A surface that mixes acidic and basic side chains with exposed nonpolar ones poses a double problem: a binder has to cover the greasy parts while finding partners for the charges beside them. Here that surface belongs to acyl carrier protein phosphodiesterase from Gammaproteobacteria, and the binder is a nanobody. None of these nanobodies has been made or assayed, so every structure and binding effect is a prediction.

Target sequence: MNWLAHTLLSKNNIEYQLGNVLADPLRGAAWKGASQSLIEGMKMHKAIDKFTDKHPVLTLSKSKLGSKGHLKGVVLDLLYDHFLSQNWQAYCRYDLTDFLLVFNRKAFVSSRDYPDKAKRIVSRMAETNLLGNYQTFNGLIIALERIDQRLSARTHARETATQYLPVLEQHYDDLKADFTAFFPELVVYFKNHQLGSANNHCLL

Starting nanobody: EVQLVESGGGLVQAGGSLGLSCSASGLTVSDYINGWYRQAPGKQREFVARINRYGSTYYADTVKGRFTISRDNAKNTVYLQMNSLKPEDTAVYYCSSLSVELGDYWGQGTLVTVSS

The predicted pose of the binder on its target:
């Protein structure tokens, strides 16, 4: 799952949500003086990824993208956030626009005193409403293009994220069904997890 | 003080209809996502229907086509029209007014009993 899902699969606390988002770009390491809530959010990110990576439905979705490739996981994470955006009303008590408006505002304010790398990542995410860009298939295409821009020349010559667009279109409904089967199980996992919560979240 | 007061609950035969009302005071319903949830004995509270600040509606699969949520901003009141009722619809129905910014509020509930 990508950053949008991680903001939703969080306690209703901005530091926790930011920890859950920042886990990947900071390689799971918080800075000295980071809040306990941010550290818990980073740990919850790892637990979500572990649950997701071993789930049979994810194996099924990956097989639909083909037998080979190193970017299949990243592509599916973005596609699943796209499906989450499309069906947001099924999983969140609030509209996506309202959820992100408050999240972006709180993220900007809360990150003022973060180290430069973390502050830059959060500020860019908030200013561009990055998490709101998954709602359309065109927004998904743009997200895949941004991955390709960050690939080394060597990797780009062998595999791109955008090369999966034809197979994503071909299997769009099947992959959406996979997400619909998977995501409720992930929601239950979060609600029952020691670092998660049954009550303190924005989920339905 | 915020209050949400449900009314219109009662006993109805299967296949029948019932209208619920939720009168709000201390808040303006048009500033919130207004919804209905229900809780059957021994079960967790479950989502039924909601209407957002712009009038868009969303329904649980178990009630689609049978239930209709609406809102009257002038009366500060939210409604749930329940048609083609089934015994499985028997529950305490709670109205809600939810806002990520302004807070979440719940009514005390109204009992709906659907007899076979």
């Amino acid at each position: 799952m990508n950053w949008l899902a991680h903001t939703l699969l969080s306690k209703n606390n901005i530091e926790y949500q930011l920890g859950n988002v920042l886990a990947d770009p900071l390689r799971g390491a918080a800075w000295k003086g980071a809040s306990q809530s941010l550290i818990e959010g980073m740990k919850m990110h790892k637990a979500i990824d572990k649950f997701t990576d071993k789930h049979p439905v994810l194996t099924l979705s990956k097989s639909k993208l083909g037998s080979k490739g190193h970017l299949k996981g990243v592509v599916l994470d973005l596609l699943y956030d796209h499906f989450l955006s499309q069906n947001w009303q099924a999983y969140c008590r609030y509209d996506l626009t309202d959820f992100l408006l408050v999240f972006n505002r709180k993220a900007f304010v809360s990150s003022r005193d973060y180290p430069d790398k973390a502050k830059r990542i959060v500020s860019r995410m908030a200013e561009t409403n990055l998490l709101g860009n998954y709602q359309t298939f065109n927004g998904l295409i743009i997200a895949l293009e941004r991955i390709d821009q960050r690939l080394s020349a060597r990797t780009h010559a062998r595999e791109t994220a955008t090369q999966y667009l034809p197979v994503l279109e071909q299997h769009y409904d099947d992959l959406k069904a996979d997400f619909t089967a998977f995501f409720p199980e992930l929601v239950v996992y979060f609600k029952n997890h020691q670092l998660g919560s049954a009550n303190n979240h924005c989920l339905l | 003080e915020v209050q949400l007061v449900e009314s219109g609950g009662g006993l109805v035969q299967a296949g029948g209809s019932l209208g619920l009302s939720c009168s709000a005071s201390g808040l303006t319903v048009s500033d919130y996502i207004n919804g209905w949830y229900r809780q059957a004995p021994g079960k967790q509270r479950e989502f039924v229907a909601r209407i957002n600040r712009y009038g868009s509606t969303y329904y649980a699969d178990t009630v689609k086509g049978r239930f209709t949520i609406s809102r009257d901003n002038a009366k500060n009141t939210v409604y749930l029209q329940m048609n083609s009722l089934k015994p499985e619809d028997t529950a305490v129905y709670y109205c809600s007014s939810l806002s990520v910014e302004l807070g979440d509020y719940w009514g005390q509930g109204t009992l709906v009993t659907v007899s076979s």

Numbering runs sequentially along each chain and follows no antibody scheme. Every mutation is in the nanobody and is applied to the incumbent, the best design so far.

## Round 1

Q: N52 in CDR2 hydrogen-bonds to target D95 and rests against it. What does N52V do?

A: Predicted binding is greatly reduced, and the starting design stays. The variant has no reliable placement on the target. Valine's side chain cannot donate a hydrogen bond, so it probably leaves the aspartate without a needed partner.

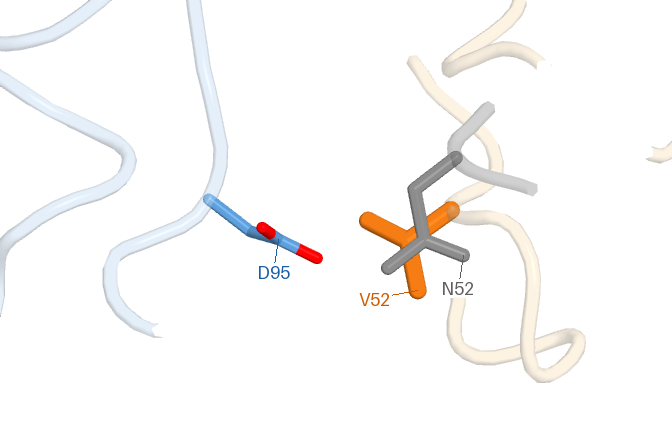
N52V beside target D95, with the old side chain in gray, the new one in orange and the target residue in blue. Only one of the repeated predictions is pictured each time, with dashes for its possible hydrogen bonds; a bond that most other predictions lack is treated as absent in the text.

## Round 2

Q: V29 in CDR1 makes no lasting contact with the target. How does V29I fare?

A: It ranks higher and becomes the incumbent. I29 makes no lasting contact either, so the interface does not explain the gain.

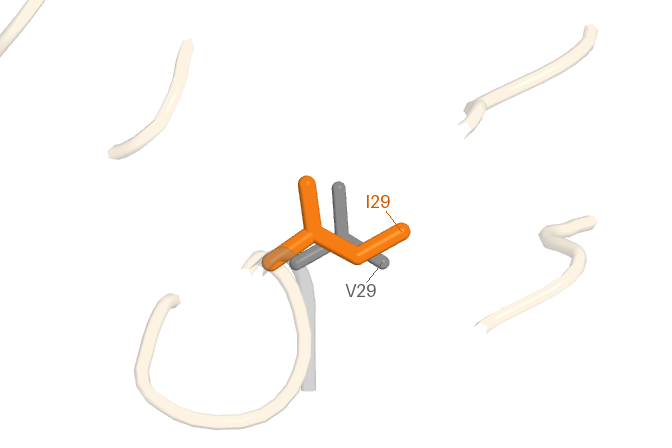
V29I, with no target residue near enough to draw.

## Round 3

Q: L98 in CDR3 lies against target R93 and Y94. What follows from L98Q?

A: The predicted effect is negative, and leucine stays. Glutamine only grazes those residues, which suggests that a neutral amide gives up nonpolar packing and offers little in return.

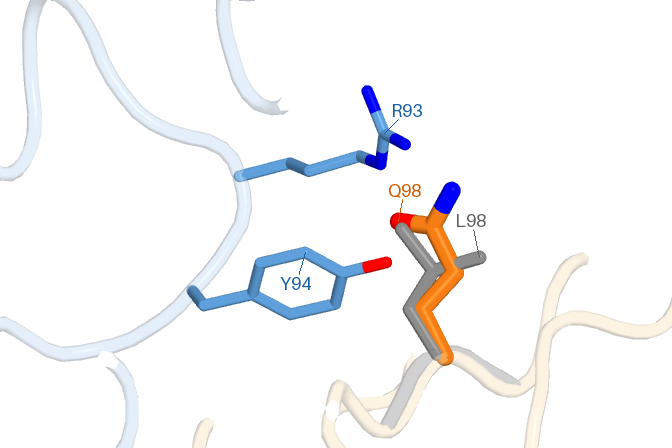
L98Q with target R93 and Y94.

## Round 4

Q: In CDR2, R50 hydrogen-bonds to the backbone of target Q89 and C92, R53 forms a salt bridge with target D98, and Y58 covers target Q89 and A90. In CDR3, V100 meets target Y94, D98 and V102. What happens with R50Y+R53K+Y58E+V100L?

A: The combination underperforms in silico and is dropped. The nanobody shifts: Y50 meets target G69 and H70, K53 pairs with target D24, E58 pairs with target K72, and L100 touches target V74 and I147. Meanwhile N52 loses target D95, and framework residue F47 loses target L204. The new contacts apparently fail to make up for the old, though no single mutation can be blamed.

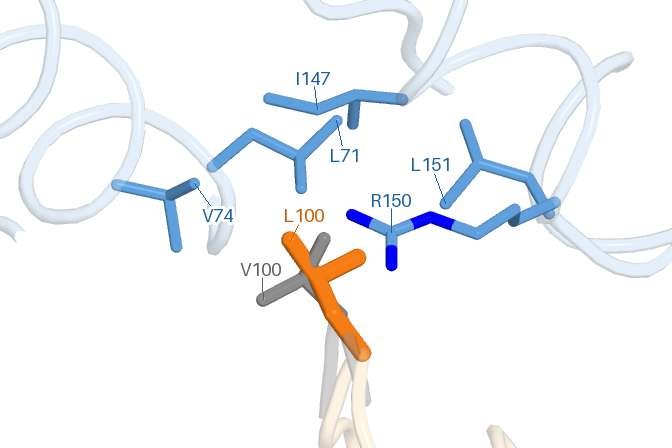
V100L, with the old binder laid onto the new pose, near target L71, V74, I147, R150 and L151.

## Round 5

Q: I33 in CDR1 sits against target Y94, which S99 in CDR3 just brushes. R53 pairs with target D98, while D104 in CDR3 pairs with target R93 and hydrogen-bonds to target Y94. How does I33L+R53L+S99E+D104S compare?

A: It ranks far lower, leaving the incumbent in place. No dependable bound structure emerges. Removing the charged partners of target D98 and R93 is a plausible cause, but the mutations are not tested separately.

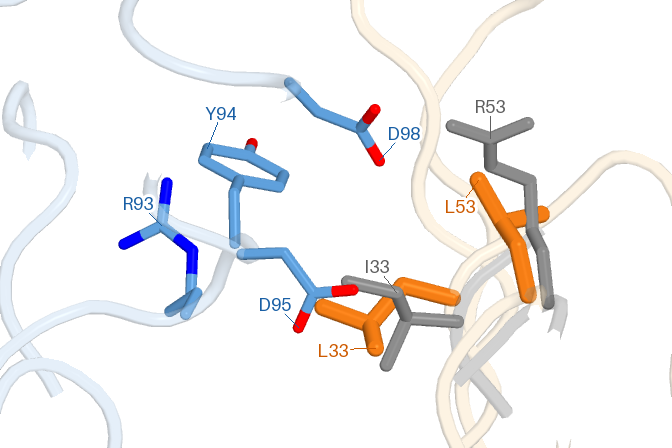
I33L and R53L, laid onto the earlier design's pose, with target R93, Y94, D95 and D98.

## Round 6

Q: V100 rests on target Y94, D98 and V102. What is the effect of V100I?

A: Predicted binding is improved, and I100 is carried forward. Isoleucine keeps those contacts and reaches target F99, while the binder's E101 now leans on target V102. A compact nonpolar side chain seems to fit this largely hydrophobic patch, although the added contacts may not be what produces the gain.

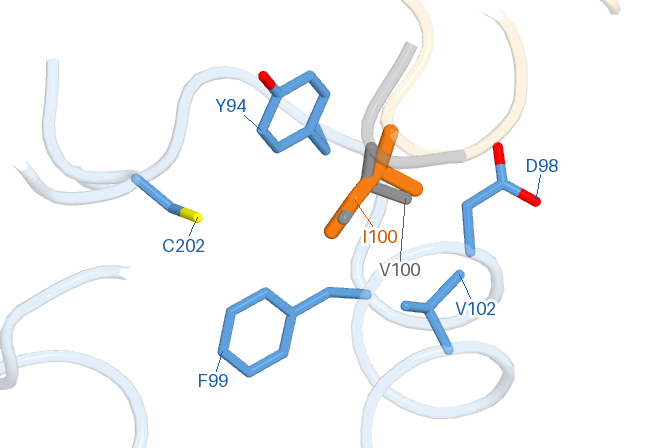
V100I among target Y94, D98, F99, V102 and C202.

## Round 7

Q: I100 touches target Y94, D98, F99 and V102. Where does I100Y rank?

A: Far lower, so isoleucine stays. Tyrosine extends to target C202 and hydrogen-bonds to target N12, and its backbone bonds to target D98. Elsewhere, N52 loses target D95, and R53 switches from target D98 to D95. The bulky ring probably finds room at the expense of the CDR2 contacts.

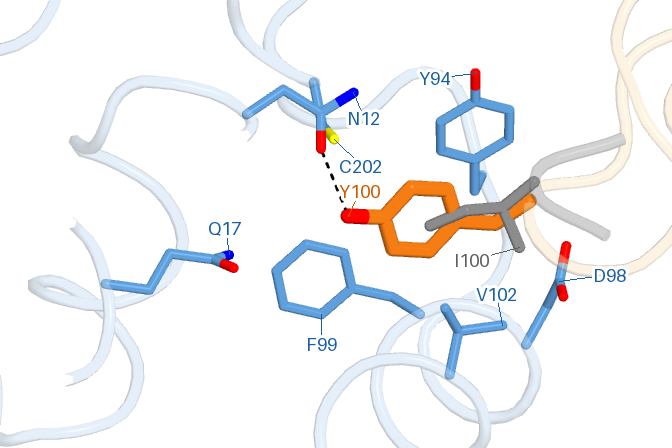
I100Y with target N12, Q17, Y94, D98, F99, V102 and C202.

## Round 8

Q: In the incumbent, L98 leans on target R93. What does L98F bring?

A: It is predicted to impair binding and is not kept. Phenylalanine touches both R93 and Y94 on the target, so lost contact is not the explanation. The rigid ring may simply fit less comfortably.

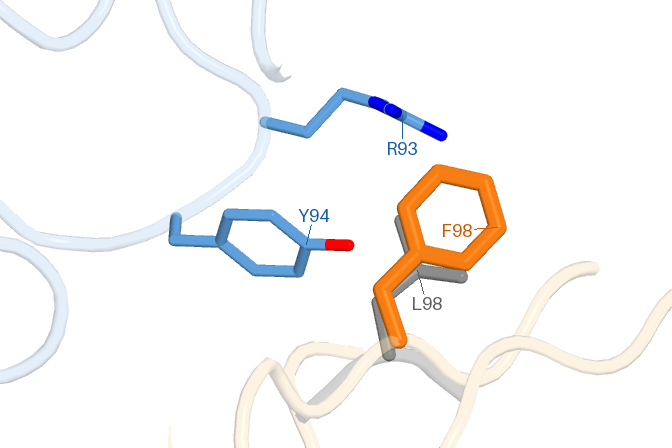
L98F with target R93 and Y94.

## Round 9

Q: I100 spans target Y94, D98, F99 and V102. How does I100P perform?

A: Predicted binding is essentially unchanged, and the incumbent stays. Proline misses target F99 but keeps the rest, and E101 no longer rests on target V102, so those contacts appear dispensable. Proline is compact and nonpolar, and it may compensate by stiffening the loop.

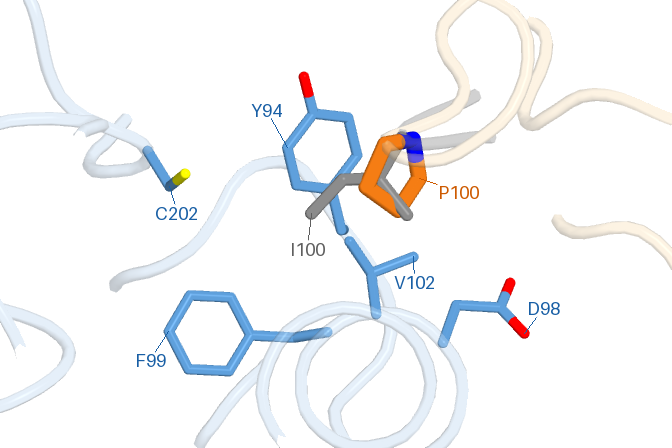
I100P among target Y94, D98, F99, V102 and C202.

## Round 10

Q: I100 lies by acidic D98 as well as Y94, F99 and V102 on the target. What comes of I100K?

A: The predicted effect is strongly negative, and lysine is rejected. It hydrogen-bonds to target N12 but brings its charge close to target K106. As with tyrosine, N52 loses target D95 and R53 trades target D98 for D95. Charge repulsion and the disturbed CDR2 contacts probably both contribute.

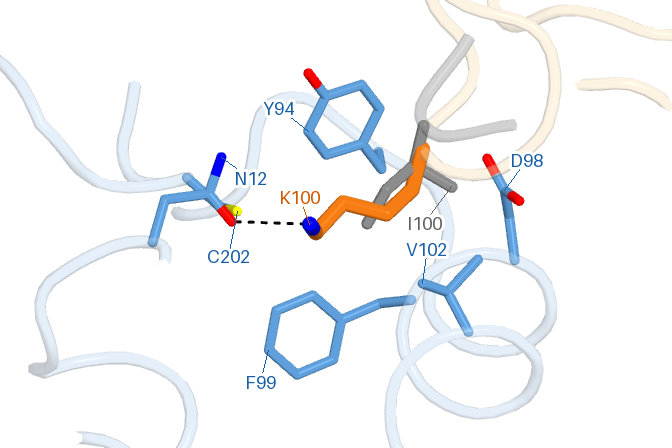
I100K with target N12, Y94, D98, F99, V102 and C202.

## Round 11

Q: I100 again starts against target Y94, D98, F99 and V102. What about I100G?

A: It underperforms badly in silico and is discarded. The nanobody finds no convincing pose. Glycine has no side chain to cover the patch and may also loosen CDR3.

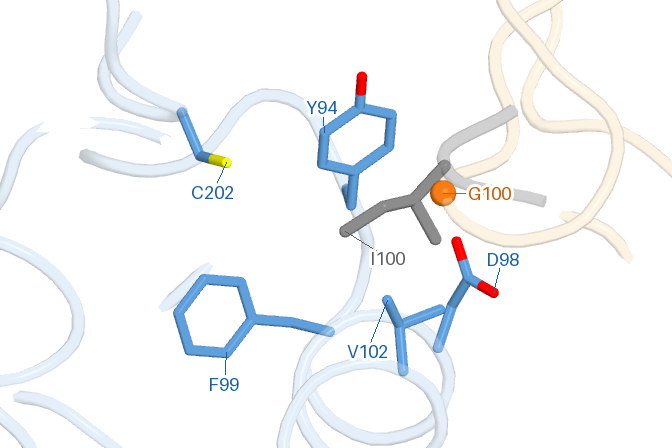
I100G with target Y94, D98, F99, V102 and C202.

## Round 12

Q: R50 bonds to the backbone of target Q89 and C92, S56 and T57 in CDR2 skim target Q89, and I100 covers the patch around target V102. How does R50W+S56Y+T57R+I100V fare?

A: Predicted binding is sharply reduced, and the incumbent holds. The variant cannot be placed reliably. Valine undoes the gain of round 6, and tryptophan is unlikely to reproduce arginine's hydrogen bonds, but each mutation's share is unknown.

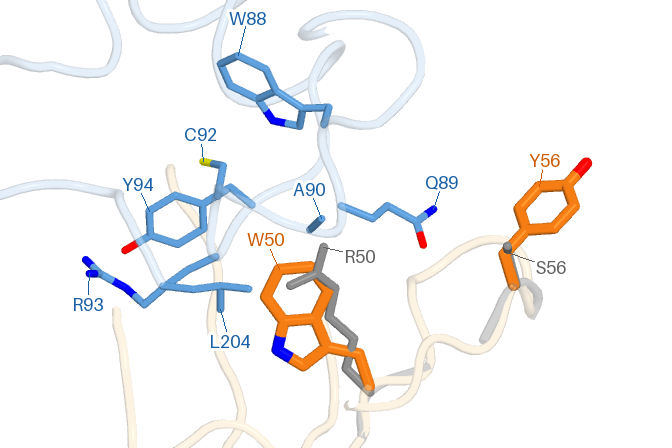
R50W and S56Y, laid onto the earlier design's pose, with target W88, Q89, A90, C92, R93, Y94 and L204.

## Round 13

Q: Y54 in CDR2 grazes target D95, Y58 covers target Q89 and A90, L98 leans on target R93, and S99 brushes target Y94. What results from Y54Q+Y58F+L98E+S99D?

A: The set outperforms the incumbent in silico, and all four mutations are kept. E98 forms a salt bridge with target R93, while Q54 and F58 retain their predecessors' contacts. R50 gains a salt bridge with target D95 and loses its bond to the backbone of target Q89. D99 sits near the like charge of target D98. The new charge pairs may outweigh that repulsion, but no mutation can be credited alone.

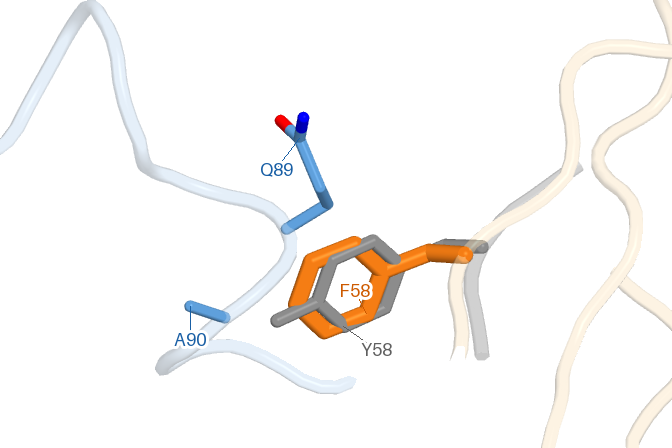
Y58F with target Q89 and A90.

## Round 14

Q: R50 now touches target Q89, bonds to the backbone of target C92 and R93, and pairs with target D95. What does R50D do?

A: It is predicted to impair binding severely, so arginine stays. No trustworthy pose is found. The likely reason is that aspartate is short, cannot donate hydrogen bonds to backbone carbonyls, and would repel target D95.

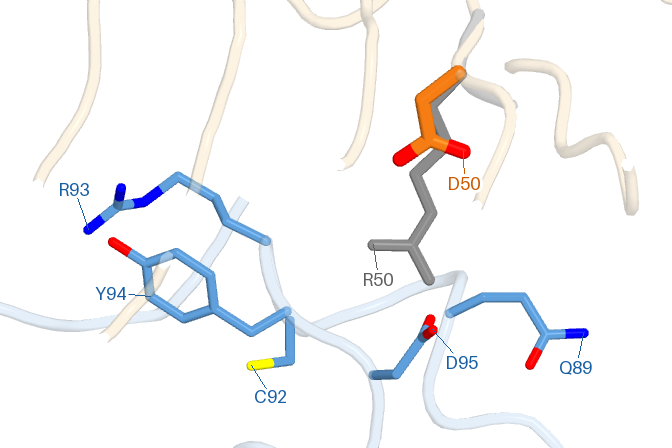
R50D, laid onto the earlier design's pose, with target Q89, C92, R93, Y94 and D95.

## Round 15

Q: T57 in CDR2 has no persistent target contact in the incumbent. How does T57I compare?

A: The predicted effect is positive, and I57 joins the incumbent. It only brushes target Q89, too faint a contact to explain the result.

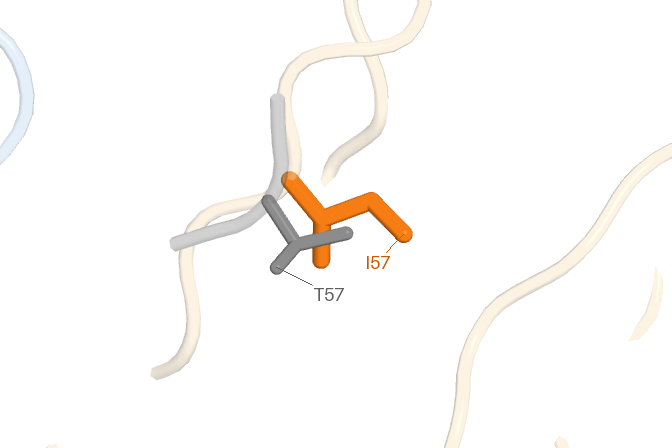
T57I, with no target residue near enough to draw.

## Round 16

Q: I100 still contacts target Y94, D98, F99 and V102. What follows from I100S?

A: The variant ranks much lower, and isoleucine remains. Serine touches only target Y94, probably because it is too small and polar to cover the rest of the patch.

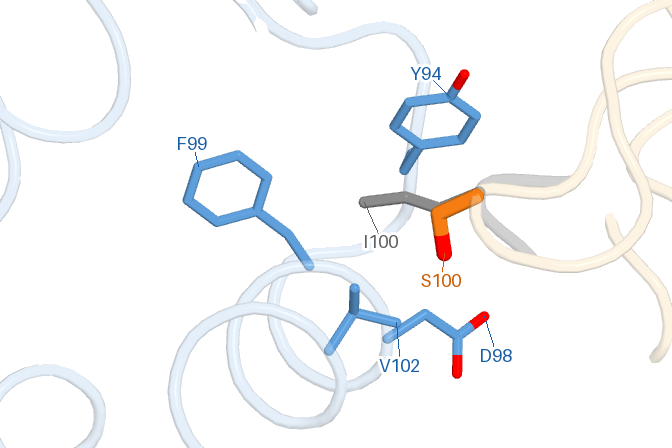
I100S with target Y94, D98, F99 and V102.

## The resulting design

The best design carries V29I+Y54Q+T57I+Y58F+L98E+S99D+V100I. It ranks far higher than the start, and its interface is predicted with confidence.

Final sequence: EVQLVESGGGLVQAGGSLGLSCSASGLTISDYINGWYRQAPGKQREFVARINRQGSIFYADTVKGRFTISRDNAKNTVYLQMNSLKPEDTAVYYCSSEDIELGDYWGQGTLVTVSS

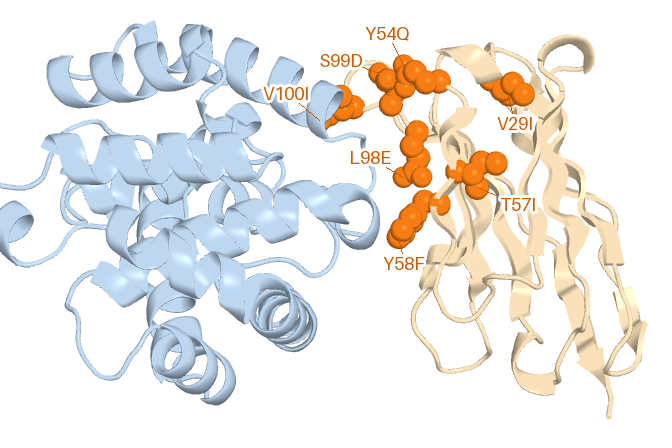
The final complex, with the target in pale blue, the binder in pale orange and the side chains that differ from the start as orange spheres.

The predictions favor a compact nonpolar residue at binder position 100, facing the patch around target Y94 and V102. Isoleucine ranks above valine, and proline does about as well as isoleucine. Further packing comes from I33 on target Y94, an aromatic ring at position 58 on target Q89 and A90, and framework residues Y37 and F47 on target L204.

Around that packing, the favored designs supply matched polar partners. In the final model, R50 hydrogen-bonds to the backbone of target Q89 and C92, N52 bonds to target D95, and R53 pairs with target D98. On the acidic side, E98 and D104 pair with target R93, and E101 with target R105. Isoleucine is also favored at binder positions 29 and 57, for reasons the contacts do not reveal.

The predictions argue against tyrosine, lysine, glycine or serine at binder position 100, an acid at 50, valine at 52, and glutamine or phenylalanine at 98. They also disfavor the combinations that replace several of the charged partners at once.